Designing a small binder for oligoribonuclease

A binder for bacterial oligoribonuclease faces a surface that mixes oily side chains with acids and bases. Covering oily groups pays, but stripping water from polar ones has a cost unless they find new partners.

The target sequence: MADELKLVWIDLEMTGLDPDVDSILEIACIITGPDLEPLDQYEAVIKTSNEQLAKMNDFVRDMHTRNGLLERVKQAETTIEEAQAKTLDLVKRHCAEREGVLAGNSIHQDRRFLYRYMPQLEAWLHYRQVDVSSFKLLARAWYPDLAKYGKADKDHTALADIKESINELRYYREHILR

The starting binder, 74 residues long: MSLEEMAEFLKAEIEKMVEKGYSEEEVRAQVQYLVRFFFKYYGSGPDEEDKEDEMYEELIKYLKDLLEKRKASQ

Backbone model:
Amino acid sequence: MADELKLVWIDLEMTGLDPDVDSILEIACIITGPDLEPLDQYEAVIKTSNEQLAKMNDFVRDMHTRNGLLERVKQAETTIEEAQAKTLDLVKRHCAEREGVLAGNSIHQDRRFLYRYMPQLEAWLHYRQVDVSSFKLLARAWYPDLAKYGKADKDHTALADIKESINELRYYREHILR
Amino acid sequence: MSLEEMAEFLKAEIEKMVEKGYSEEEVRAQVQYLVRFFFKYYGSGPDEEDKEDEMYEELIKYLKDLLEKRKASQ
């Protein structure tokens, strides 16, 4: 097969971890091939109603206030529908229907939100996924003497978080999968 | 926010929940949720998961101590 694996890296920032009551505040997406080099990217902060923002508990609200996300959300004009459409356009430029494989850290949590709030994007992705946290767990269990991956920088954006997840997967490729 | 500041913030959250009458099980679930949320955003370094576990255990110990004190006051 001439086609190579295409990874659709997504990170979401949310009002909480329950897609039944919480909303997406930011989406970032990076496309890579199997070499893990970025091919394309998109990011948007999503306009979110005051009603939905009020559902955040005080702790989550304080976190998003301190990292600056709530101020960016207050100024955001991109709707969730527009963010889905633009993310989907990005994925379609690189992937055929159901070809792009969702990737990230604890990516199953993000996928629950995509299913609920960006169903057209979710439906375009392959049903399988690559979860960097799976490699983290197995590396700790099977290679206890291997130095743990440490994130070098905690930039409070979804795009920066994806770049760290890619770097973490590179670490495992170099140290436990080769 | 430092790990110490976060732990103190979460202890205050625990106190609010206990005062509102949440069960120990409900408070434990919320503590686990918030600790995971914090480490998603502020976790760093090679021992991140160990620090997350340590914070969770510290907060659960705090909860148990708080509940025991309230029983002694009845």

Every structure and outcome here comes from computation, with nothing measured at the bench. Each variant is compared with the reference, the best design so far. At first that is the starting binder, whose position on the target is uncertain.

Which way does predicted affinity move with L34T+Y42E? It stays about level. T34 lies against the target's F59 and E42 forms a salt bridge with the target's R66, but these contacts bring no clear gain, and neither swap is kept.

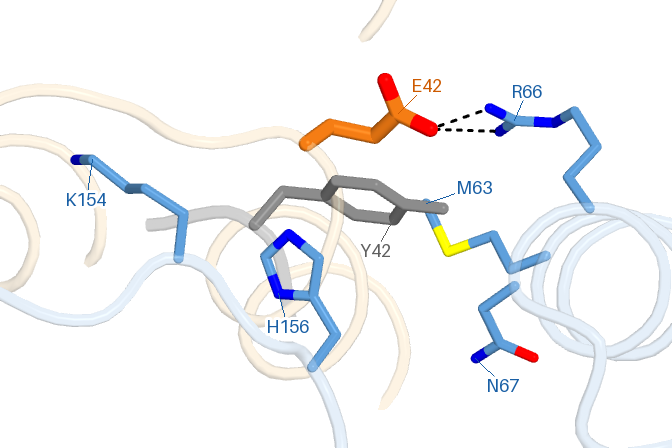
Y42E near target M63, R66 and N67, with the old side chain gray, the new one orange and target residues blue. Only one of the repeated predictions is pictured each time, with dashes for its possible hydrogen bonds; the discussion ignores those that don't recur across predictions.

Is the binder with P46K+E49D predicted to be weaker or stronger? Neither. The swaps put a positive charge in a binder loop and shorten an acid in helix 3. The binder still has no reliable placement, so there are no contacts to interpret.

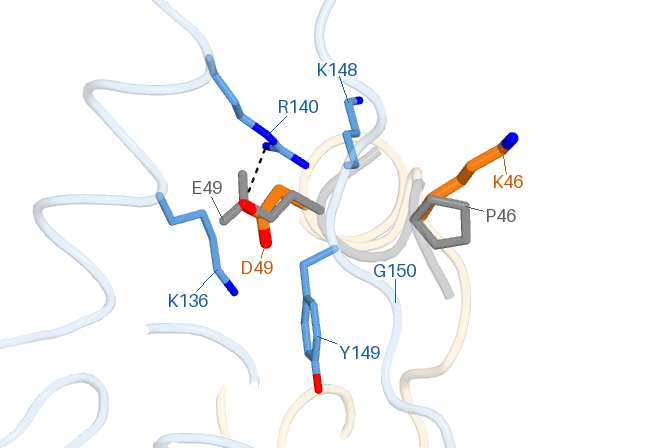
P46K+E49D with target K136, R140 and K148.

Is L10K+K16L expected to bind worse than the reference? Yes, it is. The pair exchanges oily and charged side chains along helix 1. With the placement still uncertain, contacts cannot explain the loss or assign it to either swap.

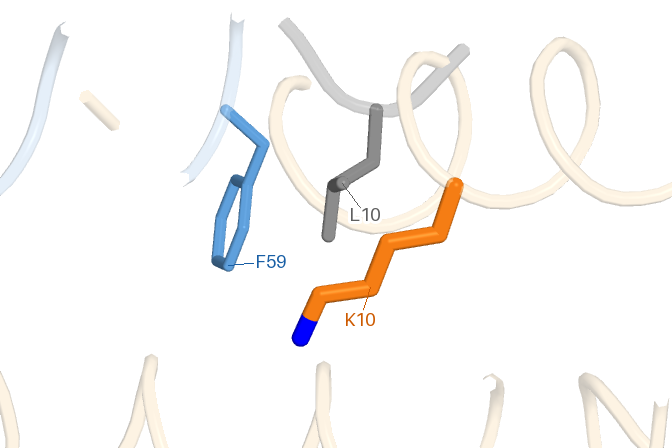
L10K beside target F59.

Up, down or flat: what does M1K+F38M do to modelled binding? Flat. A charge at the binder's first residue and a flexible side chain in helix 2 leave its position unresolved. The starting design remains the reference.

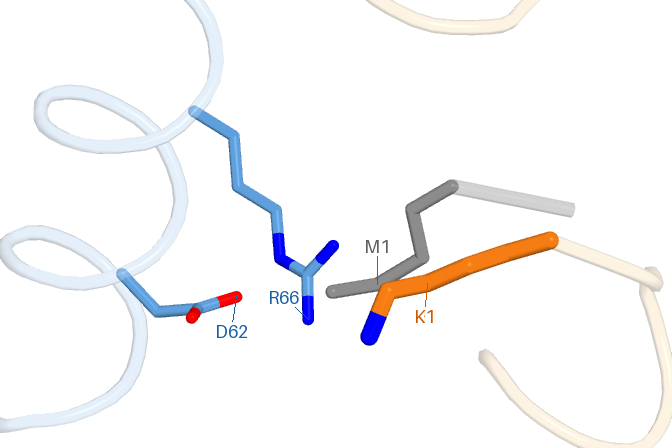
M1K with target D62 and R66.

True or false: L34M+F37L is predicted to favor binding. True, by a large margin. Helix 2 now has a defined seat, with M34 against the target's N57 and F59, and L37 against its V60, M63 and H64. Flexible methionine and a leucine smaller than the old ring plausibly fit this largely oily patch better, though their shares cannot be separated. This variant becomes the reference.

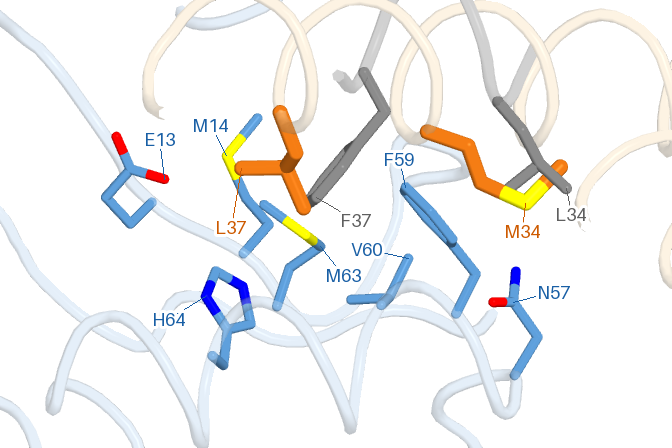
L34M+F37L among target N57, F59, V60, M63 and H64.

Where does computed affinity go with E26R+Y42F? Essentially nowhere. In helix 2, E26 sits near the target's like-charged D18, while R26 touches its V21 instead. F42 keeps the tyrosine's contact with target M63. Relieving the apparent repulsion yields no net benefit in this pair, so the reference stands.

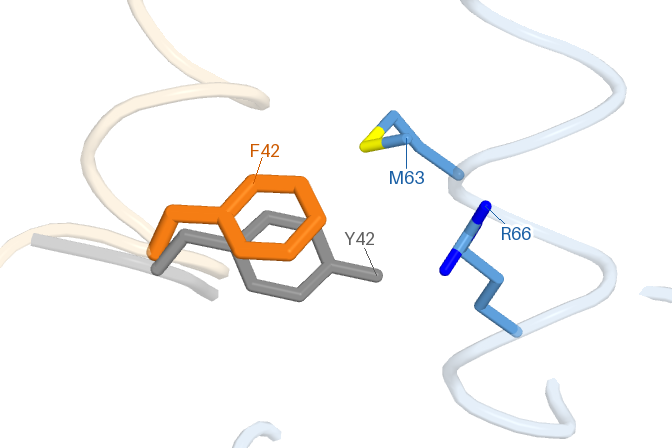
Y42F beside target M63 and R66.

Weaker or stronger in the prediction: the binder with E13D+Q30L? Weaker. The shorter D13 in helix 1 leaves the target's D58 and only grazes N57 and F59. L30 in helix 2 touches target N57 but cannot keep glutamine's hydrogen bond to target D22. The binder's K16 also loses its salt bridge, and its Y33 loses hydrogen bonds to target E13 and H64. These polar losses may explain the decline.

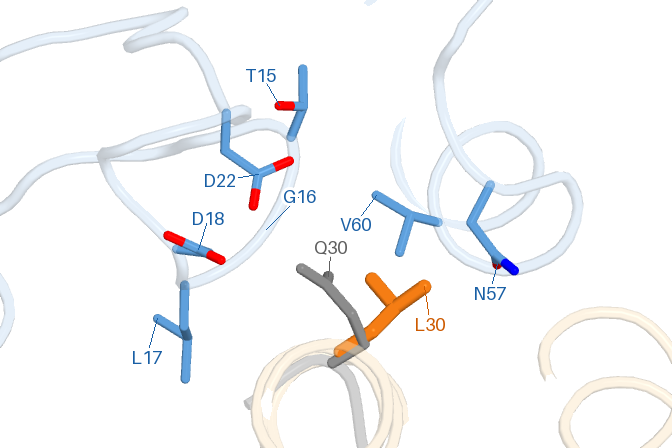
Q30L with target L17, D22 and N57.

Does S23T+Y41Q make a worse predicted binder than the reference? No, a better one. Binder position 23, in a loop, has no lasting target contact either way. Y41 in helix 2 lies against the target's M63, N67 and H156, hydrogen bonding to N67 and the H156 backbone, whereas Q41 only brushes this area. The contacts do not explain the gain, and neither swap is tested alone. Both enter the new reference.

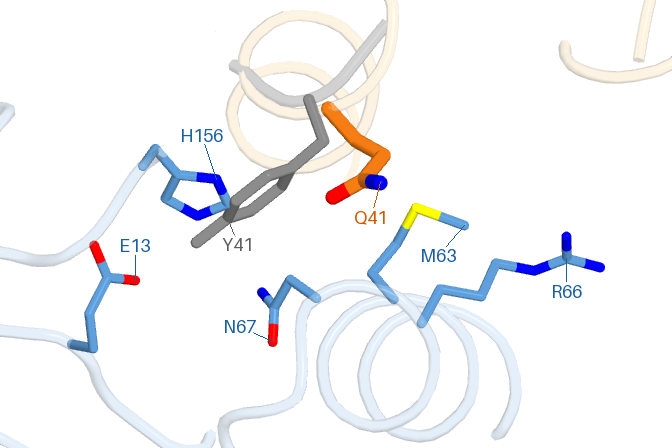
Y41Q near target M63, R66, N67 and H156.

Does modelled binding go up, go down or stay flat with E26V+R36H? Down. Both swaps lie in helix 2. V26 removes the charge near target D18, while H36 gives up arginine's light contact with target L17 and Q109. The binder's Q32 also loses its hydrogen bond to Q109, and its M34 slips off target N57. Those losses may outweigh any electrostatic relief.

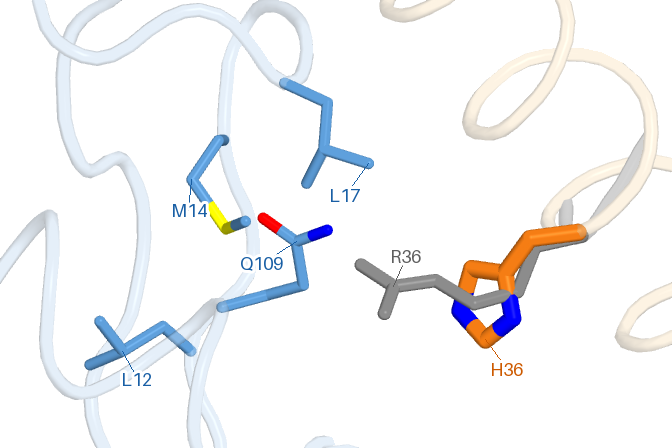
R36H with target L17 and Q109.

True or false: the prediction favors E13K+D50A over the reference. False; it disfavors the pair. K13 touches the target's F59 in place of D58, and the binder's K16 loses its salt bridge to D58. In helix 3, A50 cannot keep aspartate's salt bridges to target R140 and K148. Lost charge pairing is a plausible cause, though either swap could be responsible.

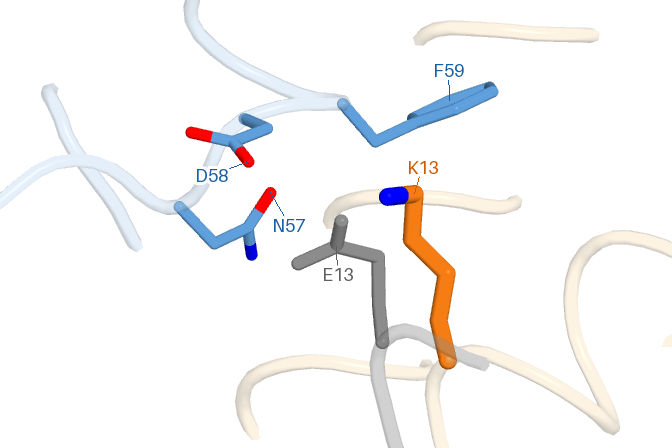
E13K beside target N57, D58 and F59.

In which direction does Y33F move predicted affinity? Downward. This helix 2 ring still rests against the target's M14, T15, G16, L17 and V60. Without its hydroxyl, however, it loses hydrogen bonds to the target's E13, H64 and M14 backbone. Since the swap comes alone, it gives good reason to infer that this pocket needs a polar tip as well as a ring.

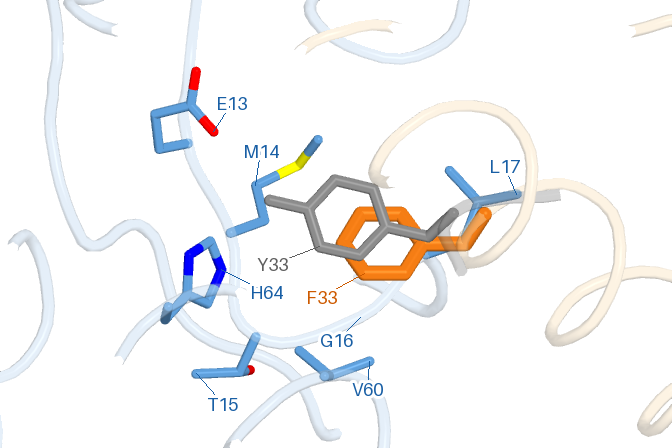
Y33F among target E13, M14, L17, V60 and H64.

Is Y33L+Q41H modelled as weaker or stronger? Much weaker. L33 keeps contact with target G16, L17 and V60, but loses M14, T15 and all of tyrosine's hydrogen bonds. H41 touches target M63 and hydrogen bonds to N67 and H156, without rescuing the variant. Losing both ring and hydroxyl may cost more than losing the hydroxyl alone, although H41 could contribute to the drop.

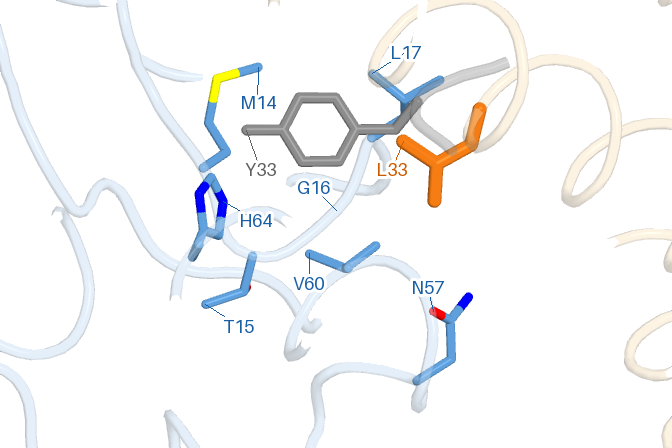
Y33L with target M14, G16, L17, V60 and H64.

Is the binder expected to be worse after E48Q? No, about the same. E48 in helix 3 forms a salt bridge with the target's K154, while neutral Q48 finds no lasting partner. The bridge appears dispensable, perhaps because water competes well for these charges. The reference keeps E48.

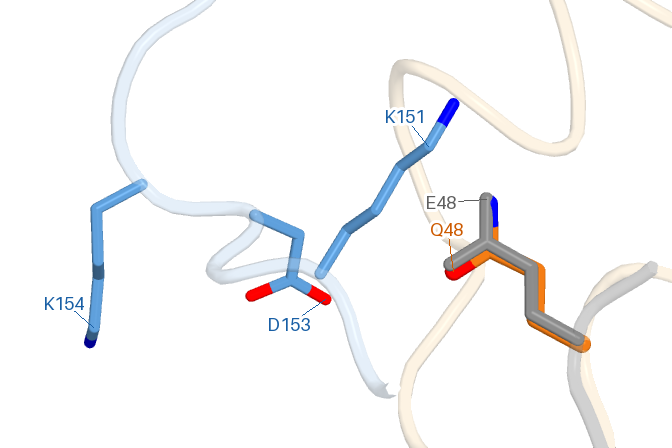
E48Q near target K151, D153 and K154.

Up, down or flat for predicted binding with K40R? Flat. Either base at this helix 2 position forms salt bridges with the target's E13 and D161. Arginine adds hydrogen bonds to the backbone of target H156 and T157, to no clear advantage. The shared positive charge may be what counts, and K40 stays.

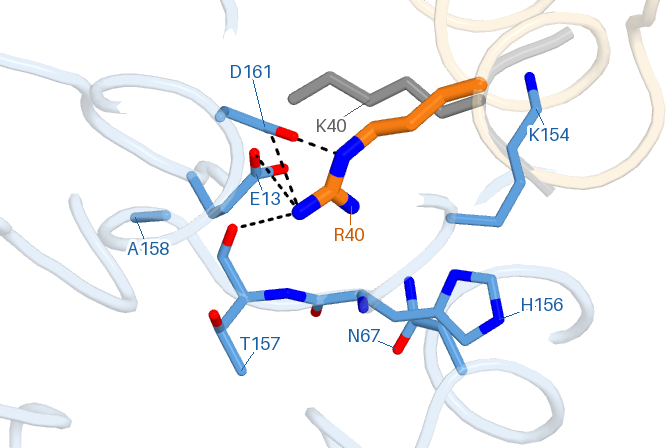
K40R with target E13, H156, T157 and D161.

True or false: L10N+M34Q would favor computed binding. False; it strongly disfavors it. The binder's L10 and M34 both lie against the target's F59. N10 hardly reaches that ring, while Q34 keeps the contact and hydrogen bonds to target N57. Polar amides probably make a poor cover for an oily aromatic, though the two swaps are not separated.

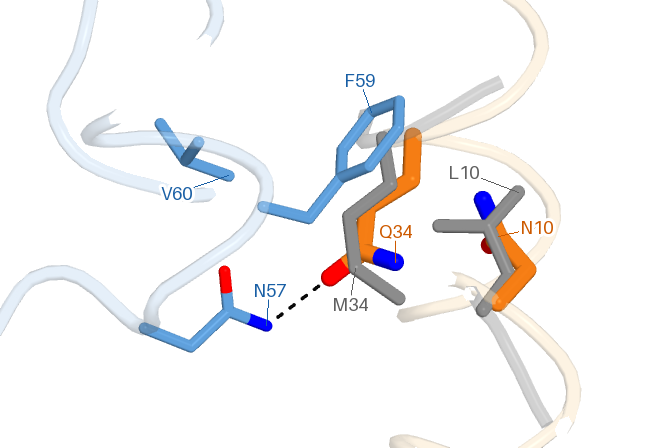
L10N+M34Q around target N57, F59 and V60.

Which way does predicted affinity shift with L10I? Upward. Isoleucine keeps the oily contact between helix 1 and target F59. The binder's F9 gains contact with target D62 and its E13 with target N57, while its M34 leaves N57. Branching closer to the backbone may seat the helix better, an inference consistent with the poorer showing of variants carrying lysine or asparagine here. This variant is the new reference.

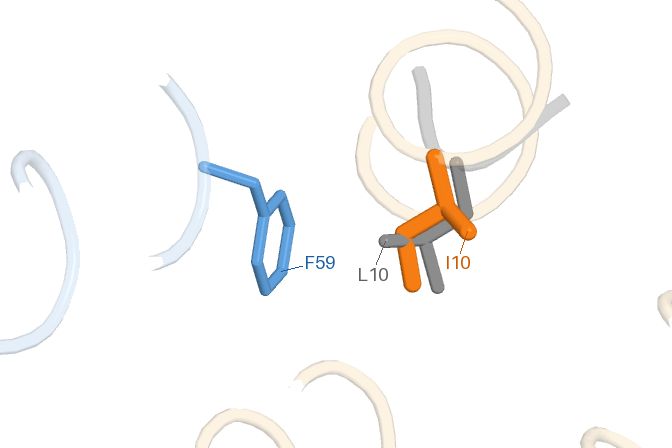
L10I against target F59.

Weaker or stronger, as modelled: the binder with E26F+P46G? Neither. F26 replaces the repulsion at target D18 with contact to D18 and V21. In the loop, G46 trades proline's contact with target K148 for a backbone hydrogen bond to Y149. The binder's D47 and D50 lose salt bridges to target K148 and R140, respectively. Gains and losses may cancel, and the reference is unchanged.

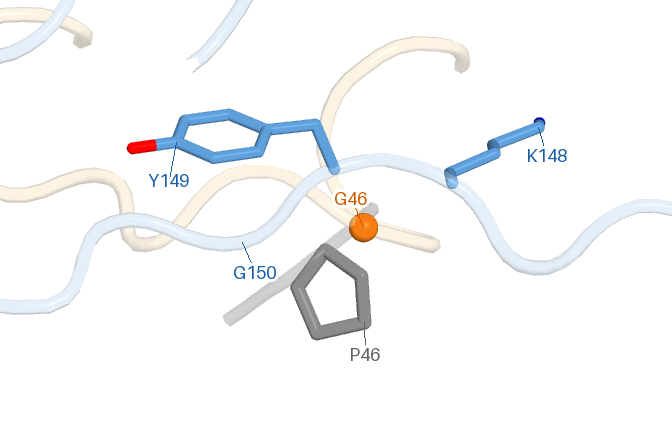
P46G beside target K148, Y149 and G150.

Is F9Y+Q32P a worse predicted binder than the reference? Yes. In helix 1, Y9 keeps target F59 and hydrogen bonds to D62, but loses phenylalanine's contact with D58. P32 still touches target L17 but loses glutamine's hydrogen bond to Q109. Proline also lacks the backbone hydrogen that a helix needs, so it may distort helix 2, though Y9 could share the blame.

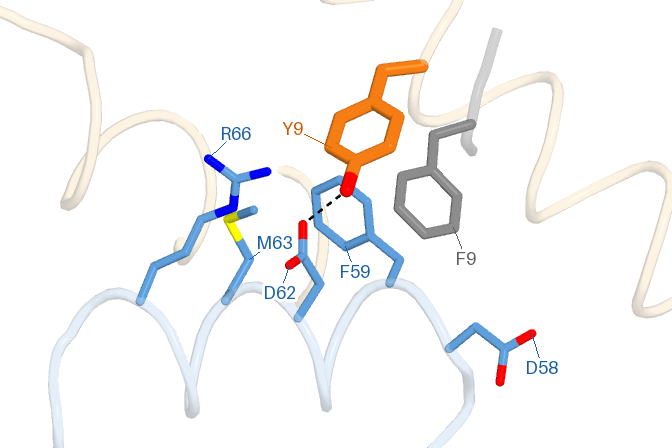
F9Y with target D58, F59 and D62.

The best design overall carries L10I+S23T+L34M+F37L+Y41Q. It is predicted to bind far better than the start, and its interface is modelled with confidence.

Its sequence: MSLEEMAEFIKAEIEKMVEKGYTEEEVRAQVQYMVRLFFKQYGSGPDEEDKEDEMYEELIKYLKDLLEKRKASQ

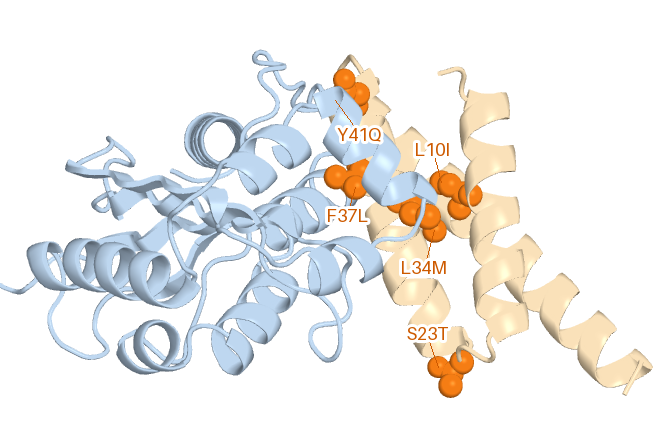
The final complex, with the target pale blue, the binder pale orange and side chains that differ from the start as orange spheres.

What does this target want from a binder? The predictions favor an oily cover for the target's F59, V60 and M63, supplied chiefly by binder I10, M34 and L37, with F9 and F38 alongside. They favor tyrosine at binder position 33, its ring against target M14 through L17 and its hydroxyl bonded to target E13 and H64. At binder position 40, lysine and arginine serve equally beside target E13 and D161. At 41, the favored design has glutamine, adopted together with T23.

Around that core, the predictions lean toward keeping binder K16, Q30, Q32 and D50 paired with target D58, D22, Q109 and R140 or K148, respectively, although that evidence comes from combined swaps. They disfavor removing the Y33 hydroxyl and, less certainly, polar side chains at binder positions 10 and 34 or proline within helix 2. Neither an extra hydrogen bond nor the removal of a nearby like charge is enough to ensure better predicted binding.